Scientist: The target is the mRNA interferase RelE/StbE from Actinomycetes: MSGWHLEITRDALKTLGKIDKPMRRRLQTAIDNLADNPRPNGVVALTSEPGYLRLRVGDYRVIYRVEDERLVVVVVDLGHRREIYDR
The starting antibody Fv is: VH: EVQLVESGGGLVKPGGSLRLSCAASGFNISDNPMHWVRQAPGKGLEWVSSIITVLSIIYYADSVKGRFTISRDNSGNSLFLQMNSLRVEDTAVYYCARTSFDTISLRQGNDADNWGQGTLVTVSS VL: QSVLTQTPSASGTPGQRVTISCSGSRSNIGRNDVYWFQQFPGAAPQLLIYRNNNRPSGVPARFSGSKSDTSASLAISGLRSEDEAHYYCAAGDSSGRASVFGGGTKVTVL

The two are predicted to dock like this:
Amino acid sequence: MSGWHLEITRDALKTLGKIDKPMRRRLQTAIDNLADNPRPNGVVALTSEPGYLRLRVGDYRVIYRVEDERLVVVVVDLGHRREIYDR
Amino acid sequence: EVQLVESGGGLVKPGGSLRLSCAASGFNISDNPMHWVRQAPGKGLEWVSSIITVLSIIYYADSVKGRFTISRDNSGNSLFLQMNSLRVEDTAVYYCARTSFDTISLRQGNDADNWGQGTLVTVSS
Amino acid sequence: QSVLTQTPSASGTPGQRVTISCSGSRSNIGRNDVYWFQQFPGAAPQLLIYRNNNRPSGVPARFSGSKSDTSASLAISGLRSEDEAHYYCAAGDSSGRASVFGGGTKVTVL
């Protein structure tokens, strides 16, 4: 019984919309799965930004946080691995 | 400054059609969830339809499903509501609204924080 | 249970505290954020409280929101004549594909 809501920042949403359709679908599926399990295997906590998690989807990375009190997963950034590291 | 201006309301007979427009300025309509909310004279607010433009996720109230179609023209920065098979109970002021929060819920929840002035649709014999 | 029930009216004199209730269920209010809207006669609604208990910029501190698993409340402390309006709660339903407004509460300032 998943009870987690998904939220996404406007900037991350714009980035998602610009990604080629096959990869966008993979990212959407991976993000949707966070509503069932906000901390899946292989997720990495960011040391440079405490409280944030990173999910890998092929060559792409999804940066998000979990707000346990609201049962909300907030996607704050996503992009190609080269672009995310510079952030 | 953000503005939303609705138009296209009027008097129409049951079974007829109208197309409502909402001209947006001060922001790019493709970047925000957009909504139609209506209010029958002397009654409360009723959510009608929403679109999360980037992902083309569209929701309709059960009362309008199959009769109303929400759409947008990003180049013209406008939102539309095509209303077919109109009924007397569709009589209302129709508001266009936007959600401008930095984070956007992918669940529908009536979180609009910018509203137009409304346009009146009257459906009567 | 996707219907949100509000008392139809509330009243007070200037300076009093008025509380407006919004009754729902665990499947709507309990799992979703609650929003409150203020509407003056002849005007469009305006967002008053978002995500249960937050005020947008420009909304006075005398307005406050709270919720439990099945209900939400809007409180107006220090009631003023300009608070005379209709107030609507709103939340998403259990499906996440639809949302509902409460029936509205008319606040009268005596």
């Amino acid at each position: 019984m998943s009870g987690w809501h998904l939220e996404i920042t406007r900037d991350a949403l714009k980035t998602l919309g610009k990604i080629d359709k096959p990869m966008r679908r993979r990212l959407q599926t991976a993000i949707d799965n966070l509503a069932d399990n906000p901390r899946p295997n292989g997720v990495v906590a960011l040391t440079s930004e405490p409280g944030y998690l990173r999910l890998r989807v092929g060559d792409y990375r999804v940066i998000y946080r979990v707000e346990d009190e609201r049962l909300v997963v907030v996607v704050v950034d996503l992009g190609h691995r080269r672009e995310i590291y510079d952030r | 400054e953000v503005q939303l201006v609705e138009s296209g309301g009027g008097l129409v007979k049951p079974g007829g059609s109208l197309r409502l427009s909402c001209a947006a300025s001060g922001f790019n309509i493709s970047d925000n969830p957009m909504h139609w909310v209506r209010q029958a004279p002397g009654k409360g607010l009723e959510w009608v339809s929403s679109i999360i433009t980037v992902l083309s996720i569209i929701y309709y109230a059960d009362s309008v499903k199959g009769r109303f179609t929400i759409s947008r023209d990003n180049s013209g920065n406008s939102l539309f509501l095509q209303m077919n098979s109109l009924r007397v109970e569709d009589t209302a002021v129709y508001y266009c609204a936007r959600t401008s929060f930095d984070t956007i819920s992918l669940r529908q929840g009536n979180d609009a924080d910018n509203w137009g002035q409304g346009t009146l649709v009257t459906v009567s014999s | 249970q996707s219907v949100l029930t509000q008392t139809p009216s509330a009243s007070g004199t200037p300076g009093q505290r008025v509380t407006i209730s919004c009754s729902g269920s665990r499947s709507n209010i309990g799992r979703n954020d609650v929003y409150w809207f203020q509407q003056f006669p002849g005007a469009a609604p305006q967002l008053l409280i978002y995500r249960n208990n937050n005020r947008p910029s420009g909304v006075p501190a005398r307005f406050s929101g709270s919720k439990s698993d099945t209900s939400a409340s809007l409180a107006i402390s220090g009631l003023r004549s300009e608070d005379e309006a209709h107030y609507y709660c709103a939340a998403g339903d259990s499906s996440g594909r639809a949302s509902v407004f409460g029936g509205g509460t008319k606040v009268t300032v005596l």
Where do they meet?

Colleague: CDR-H3 runs along the target's His5–Thr9 strand to Arg10, while CDR-H1 and CDR-H2 meet the adjoining helix. H: and L: mark heavy- and light-chain residues, numbered sequentially along each chain; unprefixed residues are the target's. All structures and binding changes here are computed, and none is confirmed by measurement.

Scientist: The first trial is H:p.Ile104Asp. The isoleucine pairs backbones with Ile8 and rests against Arg10. Does the binder become less sticky?

Colleague: Yes, far less sticky, by prediction. No reliable pose emerges. Despite the nearby arginine, a charge probably suits this spot poorly.

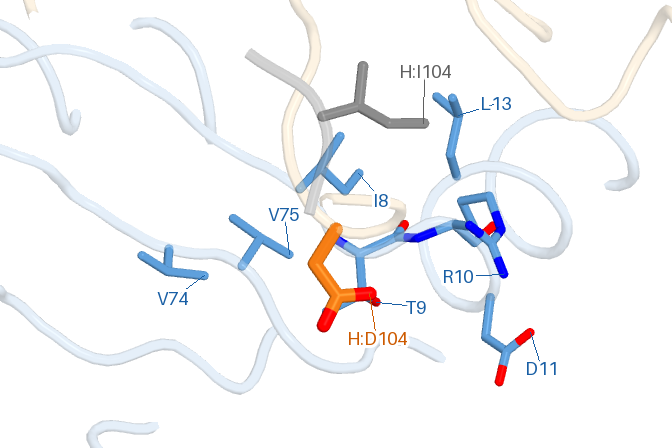
H:p.Ile104Asp near Ile8 and Arg10, with the old side chain gray, the new orange and target residues blue. These views use one predicted model apiece and draw its polar contacts as dashes; some don't hold up in repeat predictions, and the text doesn't count them.

Scientist: H:Ser105 only grazes Leu6 and Glu7. Characterise the effect of H:p.Ser105Gly.

Colleague: Very unfavourable: predicted binding suffers, and the model cannot place the binder confidently. Glycine may loosen the strand-pairing loop.

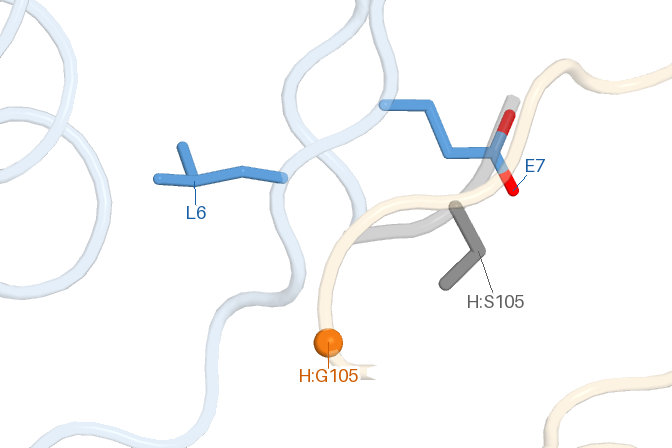
H:p.Ser105Gly near Leu6 and Glu7.

Scientist: Should H:p.Ser105Ala, at that same lightly touching serine, be considered a gain-of-binding variant?

Colleague: No, the predicted loss is large, again without a dependable pose. Alanine lacks only the hydroxyl, so that group may support the loop's shape.

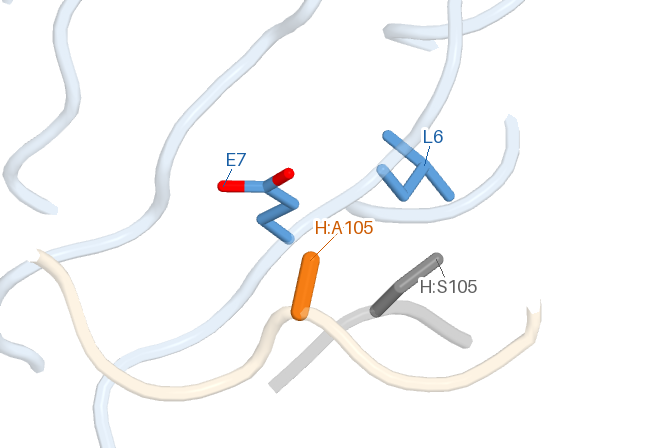
H:p.Ser105Ala near Leu6 and Glu7.

Scientist: H:Arg107 lies against His5. Does H:p.Arg107Thr improve complementarity?

Colleague: Yes, predicted binding improves, making this the incumbent, our running best. Threonine hydrogen-bonds to His5, and its short, branched side chain plausibly suits a strand. Elsewhere, H:Asp31 trades Lys14 for a backbone hydrogen bond to Arg10, and H:Asp102 loses its Arg10 salt bridge.

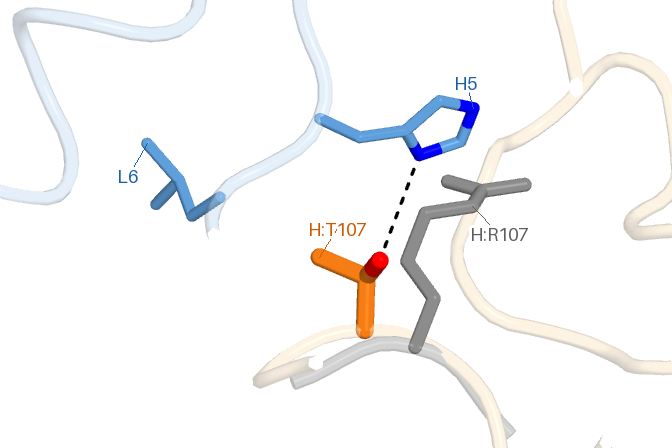
H:p.Arg107Thr near His5 and Leu6.

Scientist: Take H:p.Ile104Leu + L:p.Arg51Tyr. The isoleucine pairs with Ile8; the arginine, in CDR-L2, forms a salt bridge with Glu7 and touches Arg70. Does this bind less or more avidly than the incumbent?

Colleague: Far less avidly, the model suggests, with no trustworthy pose. Altered branching or the lost charge could be responsible; this trial cannot separate them.

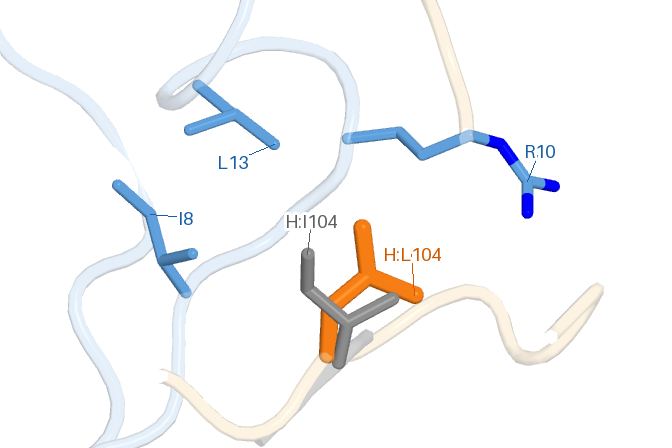
H:p.Ile104Leu near Ile8, Arg10 and Leu13.

Scientist: H:Leu55 in CDR-H2 nestles against Leu13, Leu16 and Gln28. Before I order H:p.Leu55Pro, does it hurt binding?

Colleague: Yes, predicted binding suffers badly, and no convincing pose remains. Proline probably cannot reach that hydrophobic patch and may distort the loop.

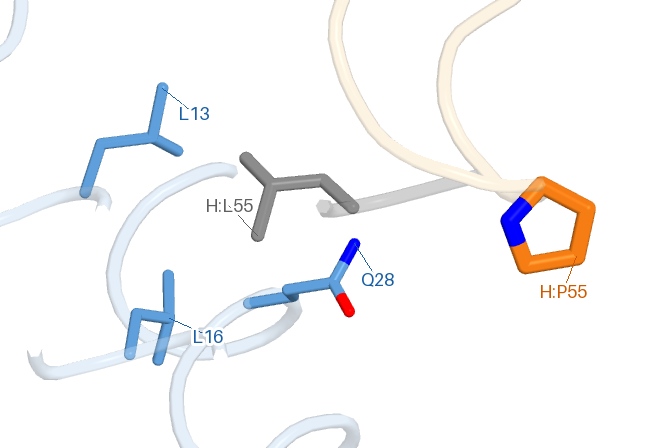
H:p.Leu55Pro near Leu13, Leu16 and Gln28.

Scientist: H:Phe101 just brushes Arg10 in the incumbent. With H:p.Phe101Ser, is the binder less sticky?

Colleague: No, it is predicted to be much stickier and becomes the incumbent. Serine makes a backbone hydrogen bond to Arg10, H:Asp102 regains its salt bridge, and H:Asp31 returns from Arg10 to Lys14. Light-chain contacts with Arg70 fall away. Removing the bulky ring probably lets the loop settle around Arg10.

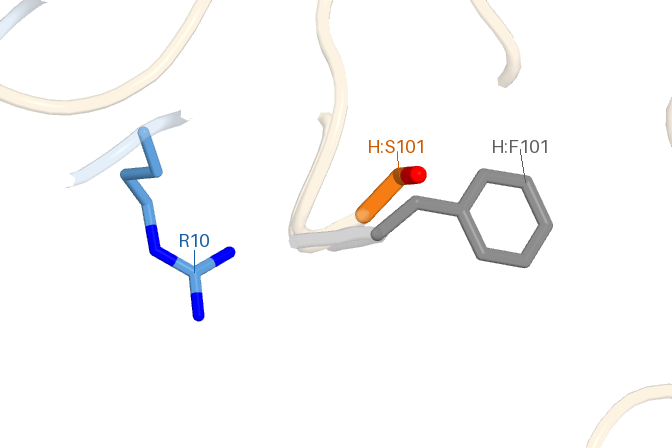
H:p.Phe101Ser near Arg10.

Scientist: H:Ile52 in CDR-H2 skims Leu13. How would you characterise H:p.Ile52Pro?

Colleague: Strongly unfavourable in the prediction. Proline makes no lasting contact and the pose shifts, with H:Leu55 leaving Leu13 and Gln28, and H:Asp31 leaving Lys14. The isoleucine likely helps position its neighbours.

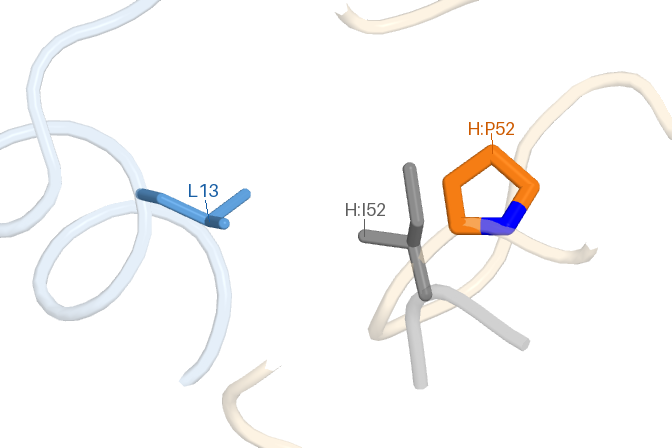
H:p.Ile52Pro near Leu13.

Scientist: H:Asp31 in CDR-H1 leans on Lys14, while H:Gly109 in CDR-H3 has no stable target contact. Is H:p.Asp31Tyr + H:p.Gly109Pro a gain-of-binding variant?

Colleague: Yes, it gains predicted binding, and both changes enter the incumbent. Tyrosine also lies against Lys14, while proline stays clear of the target. The ring may offer lysine a broader surface, or proline may stiffen the loop; neither is tested alone.

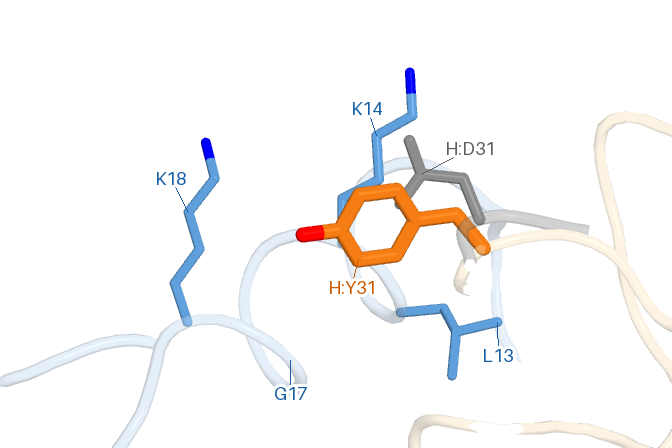
H:p.Asp31Tyr near Leu13, Lys14, Gly17 and Lys18.

Scientist: H:Ser105 still grazes Leu6 and Glu7. Does H:p.Ser105Asn improve the fit?

Colleague: No, modelled binding worsens sharply. Asparagine touches them just as lightly, but H:Thr107 stops packing against His5, although L:Asp33 gains a salt bridge with Arg70. Polarity alone seems insufficient; the loop may need serine's small size as well as its hydroxyl.

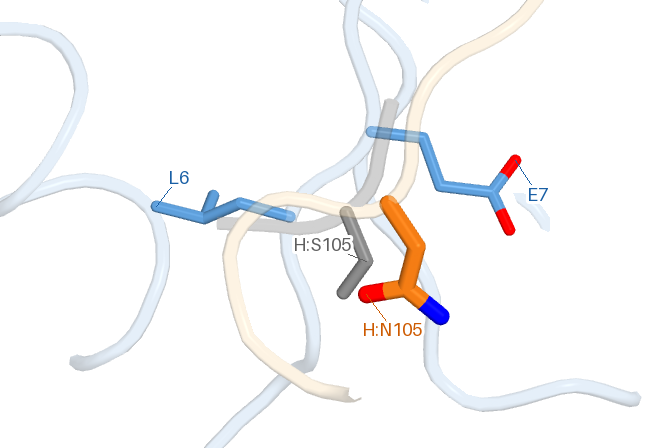
H:p.Ser105Asn near Leu6 and Glu7.

Scientist: H:Gln108 sits against His5. Does H:p.Gln108Ile bind less or more avidly than the incumbent?

Colleague: Less avidly, as computed. Isoleucine still touches His5, so the contacts don't explain the loss. A flexible, polar side chain may fit better.

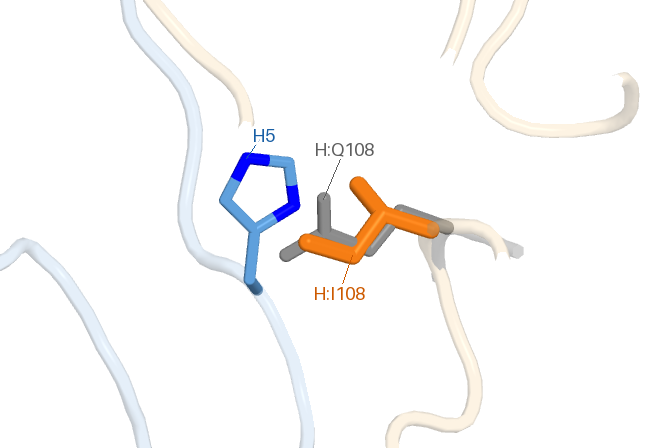
H:p.Gln108Ile near His5.

Scientist: H:Thr103 rests on Glu7, and H:Ser105 skims Leu6 and Glu7. Before I order H:p.Thr103Ile + H:p.Ser105Asn, does it hurt binding?

Colleague: Yes, predicted binding suffers. Both new residues keep those contacts, and L:Asp33 again pairs with Arg70. The loss is smaller than with asparagine alone, so isoleucine may partly compensate, though it is never tried by itself.

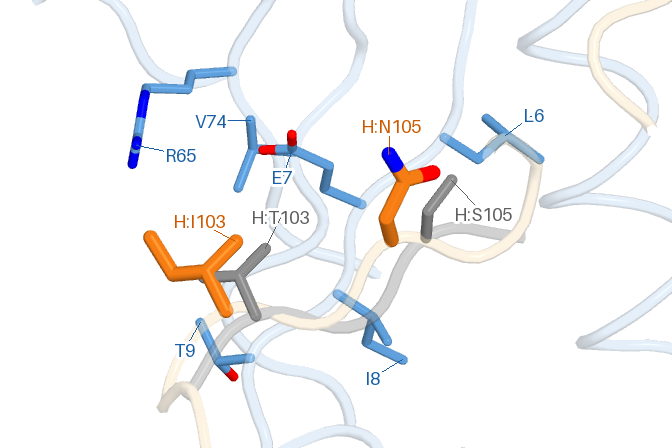
H:p.Thr103Ile + H:p.Ser105Asn near Leu6, Glu7, Thr9 and Val74.

Scientist: H:p.Ser105Leu + H:p.Gln108Ser replaces that same serine and the glutamine against His5. Is the binder less sticky?

Colleague: Yes, much less sticky in the model. Leucine presses on Glu7, but H:Ser108 loses touch with His5, and H:Thr107 no longer packs there. Crowding beside the strand, the shortened side chain, or both could explain it.

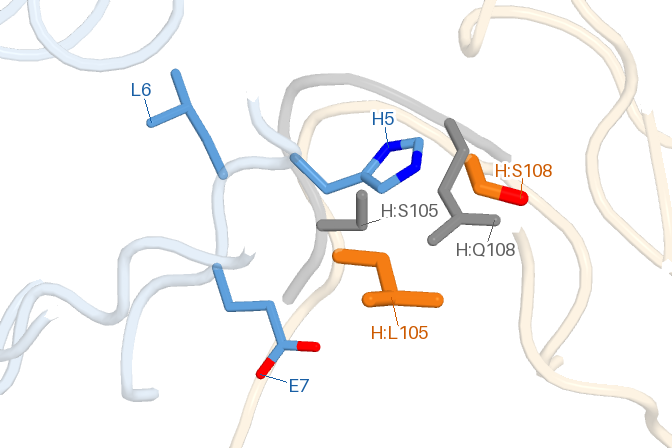
H:p.Ser105Leu + H:p.Gln108Ser near His5, Leu6 and Glu7.

Scientist: L:Pro56 in CDR-L2 makes no persistent target contact. Characterise the effect of L:p.Pro56Ala.

Colleague: Neutral: predicted binding is essentially unaltered, and the incumbent stays. Alanine also remains away from the target, which probably explains it.

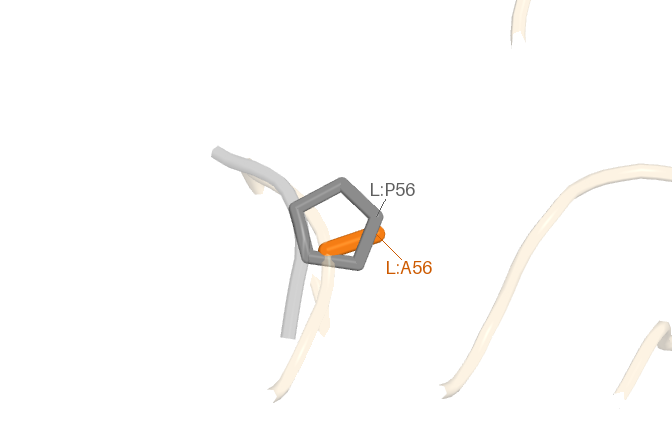
L:p.Pro56Ala, with no target residue close enough to draw.

Scientist: Should H:p.Gln108Glu, at the glutamine against His5, count as a gain-of-binding variant?

Colleague: No, predicted binding is about level, so the incumbent stands. Glutamate keeps the His5 contact, perhaps because it shares glutamine's shape. H:Thr107 loses its hold on His5 and H:Leu55 leaves Leu16, so the contacts don't fully explain the tie.

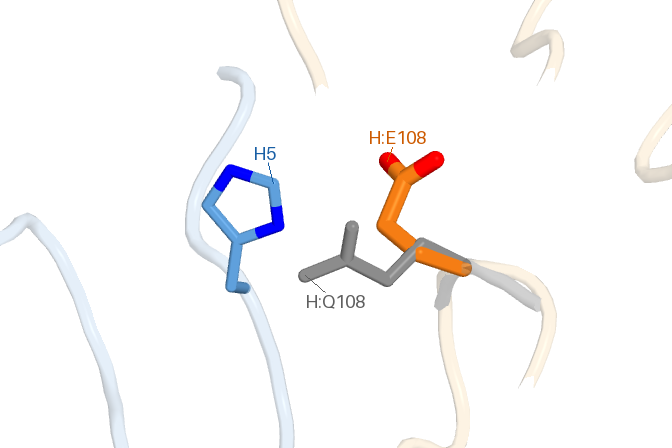
H:p.Gln108Glu near His5.

Scientist: Which design is best overall?

Colleague: The one carrying H:p.Asp31Tyr + H:p.Phe101Ser + H:p.Arg107Thr + H:p.Gly109Pro, predicted to bind far better than the start, with a confidently modelled interface: VH: EVQLVESGGGLVKPGGSLRLSCAASGFNISYNPMHWVRQAPGKGLEWVSSIITVLSIIYYADSVKGRFTISRDNSGNSLFLQMNSLRVEDTAVYYCARTSSDTISLTQPNDADNWGQGTLVTVSS VL: QSVLTQTPSASGTPGQRVTISCSGSRSNIGRNDVYWFQQFPGAAPQLLIYRNNNRPSGVPARFSGSKSDTSASLAISGLRSEDEAHYYCAAGDSSGRASVFGGGTKVTVL

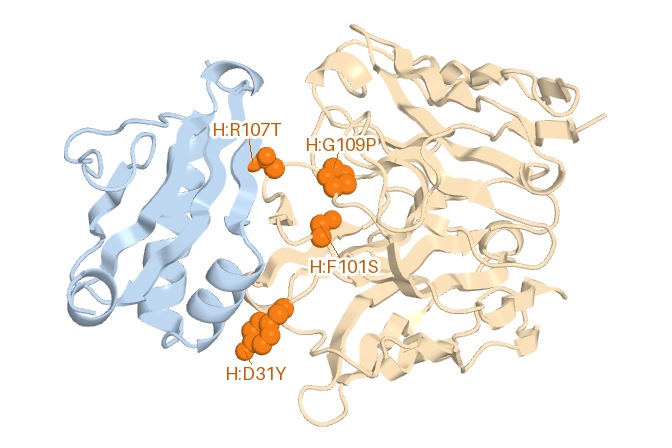
The final complex, with the target pale blue, the binder pale orange and the changed side chains as orange spheres.

Scientist: What does this target want from a binder?

Colleague: The predictions favour a CDR-H3 that pairs backbones with the target: H:Asp102 with Arg10, H:Ile104 with Ile8, and H:Leu106 with Leu6. Around Arg10, they favour small H:Ser101 beside the salt-bridging H:Asp102. At His5, they favour short, hydrogen-bonding H:Thr107, with glutamine or glutamate following it.

On the helical face, hydrophobic H:Val54 and H:Leu55 cover Leu13, Leu16 and Gly17 between them. H:Tyr31 meets Lys14, though its predicted benefit is shown only together with H:Pro109.

The predictions argue against proline at H:Ile52 or H:Leu55, aspartate at H:Ile104, and isoleucine at H:Gln108. They also favour keeping H:Ser105: it hardly touches the target, yet every variant replacing it fares worse.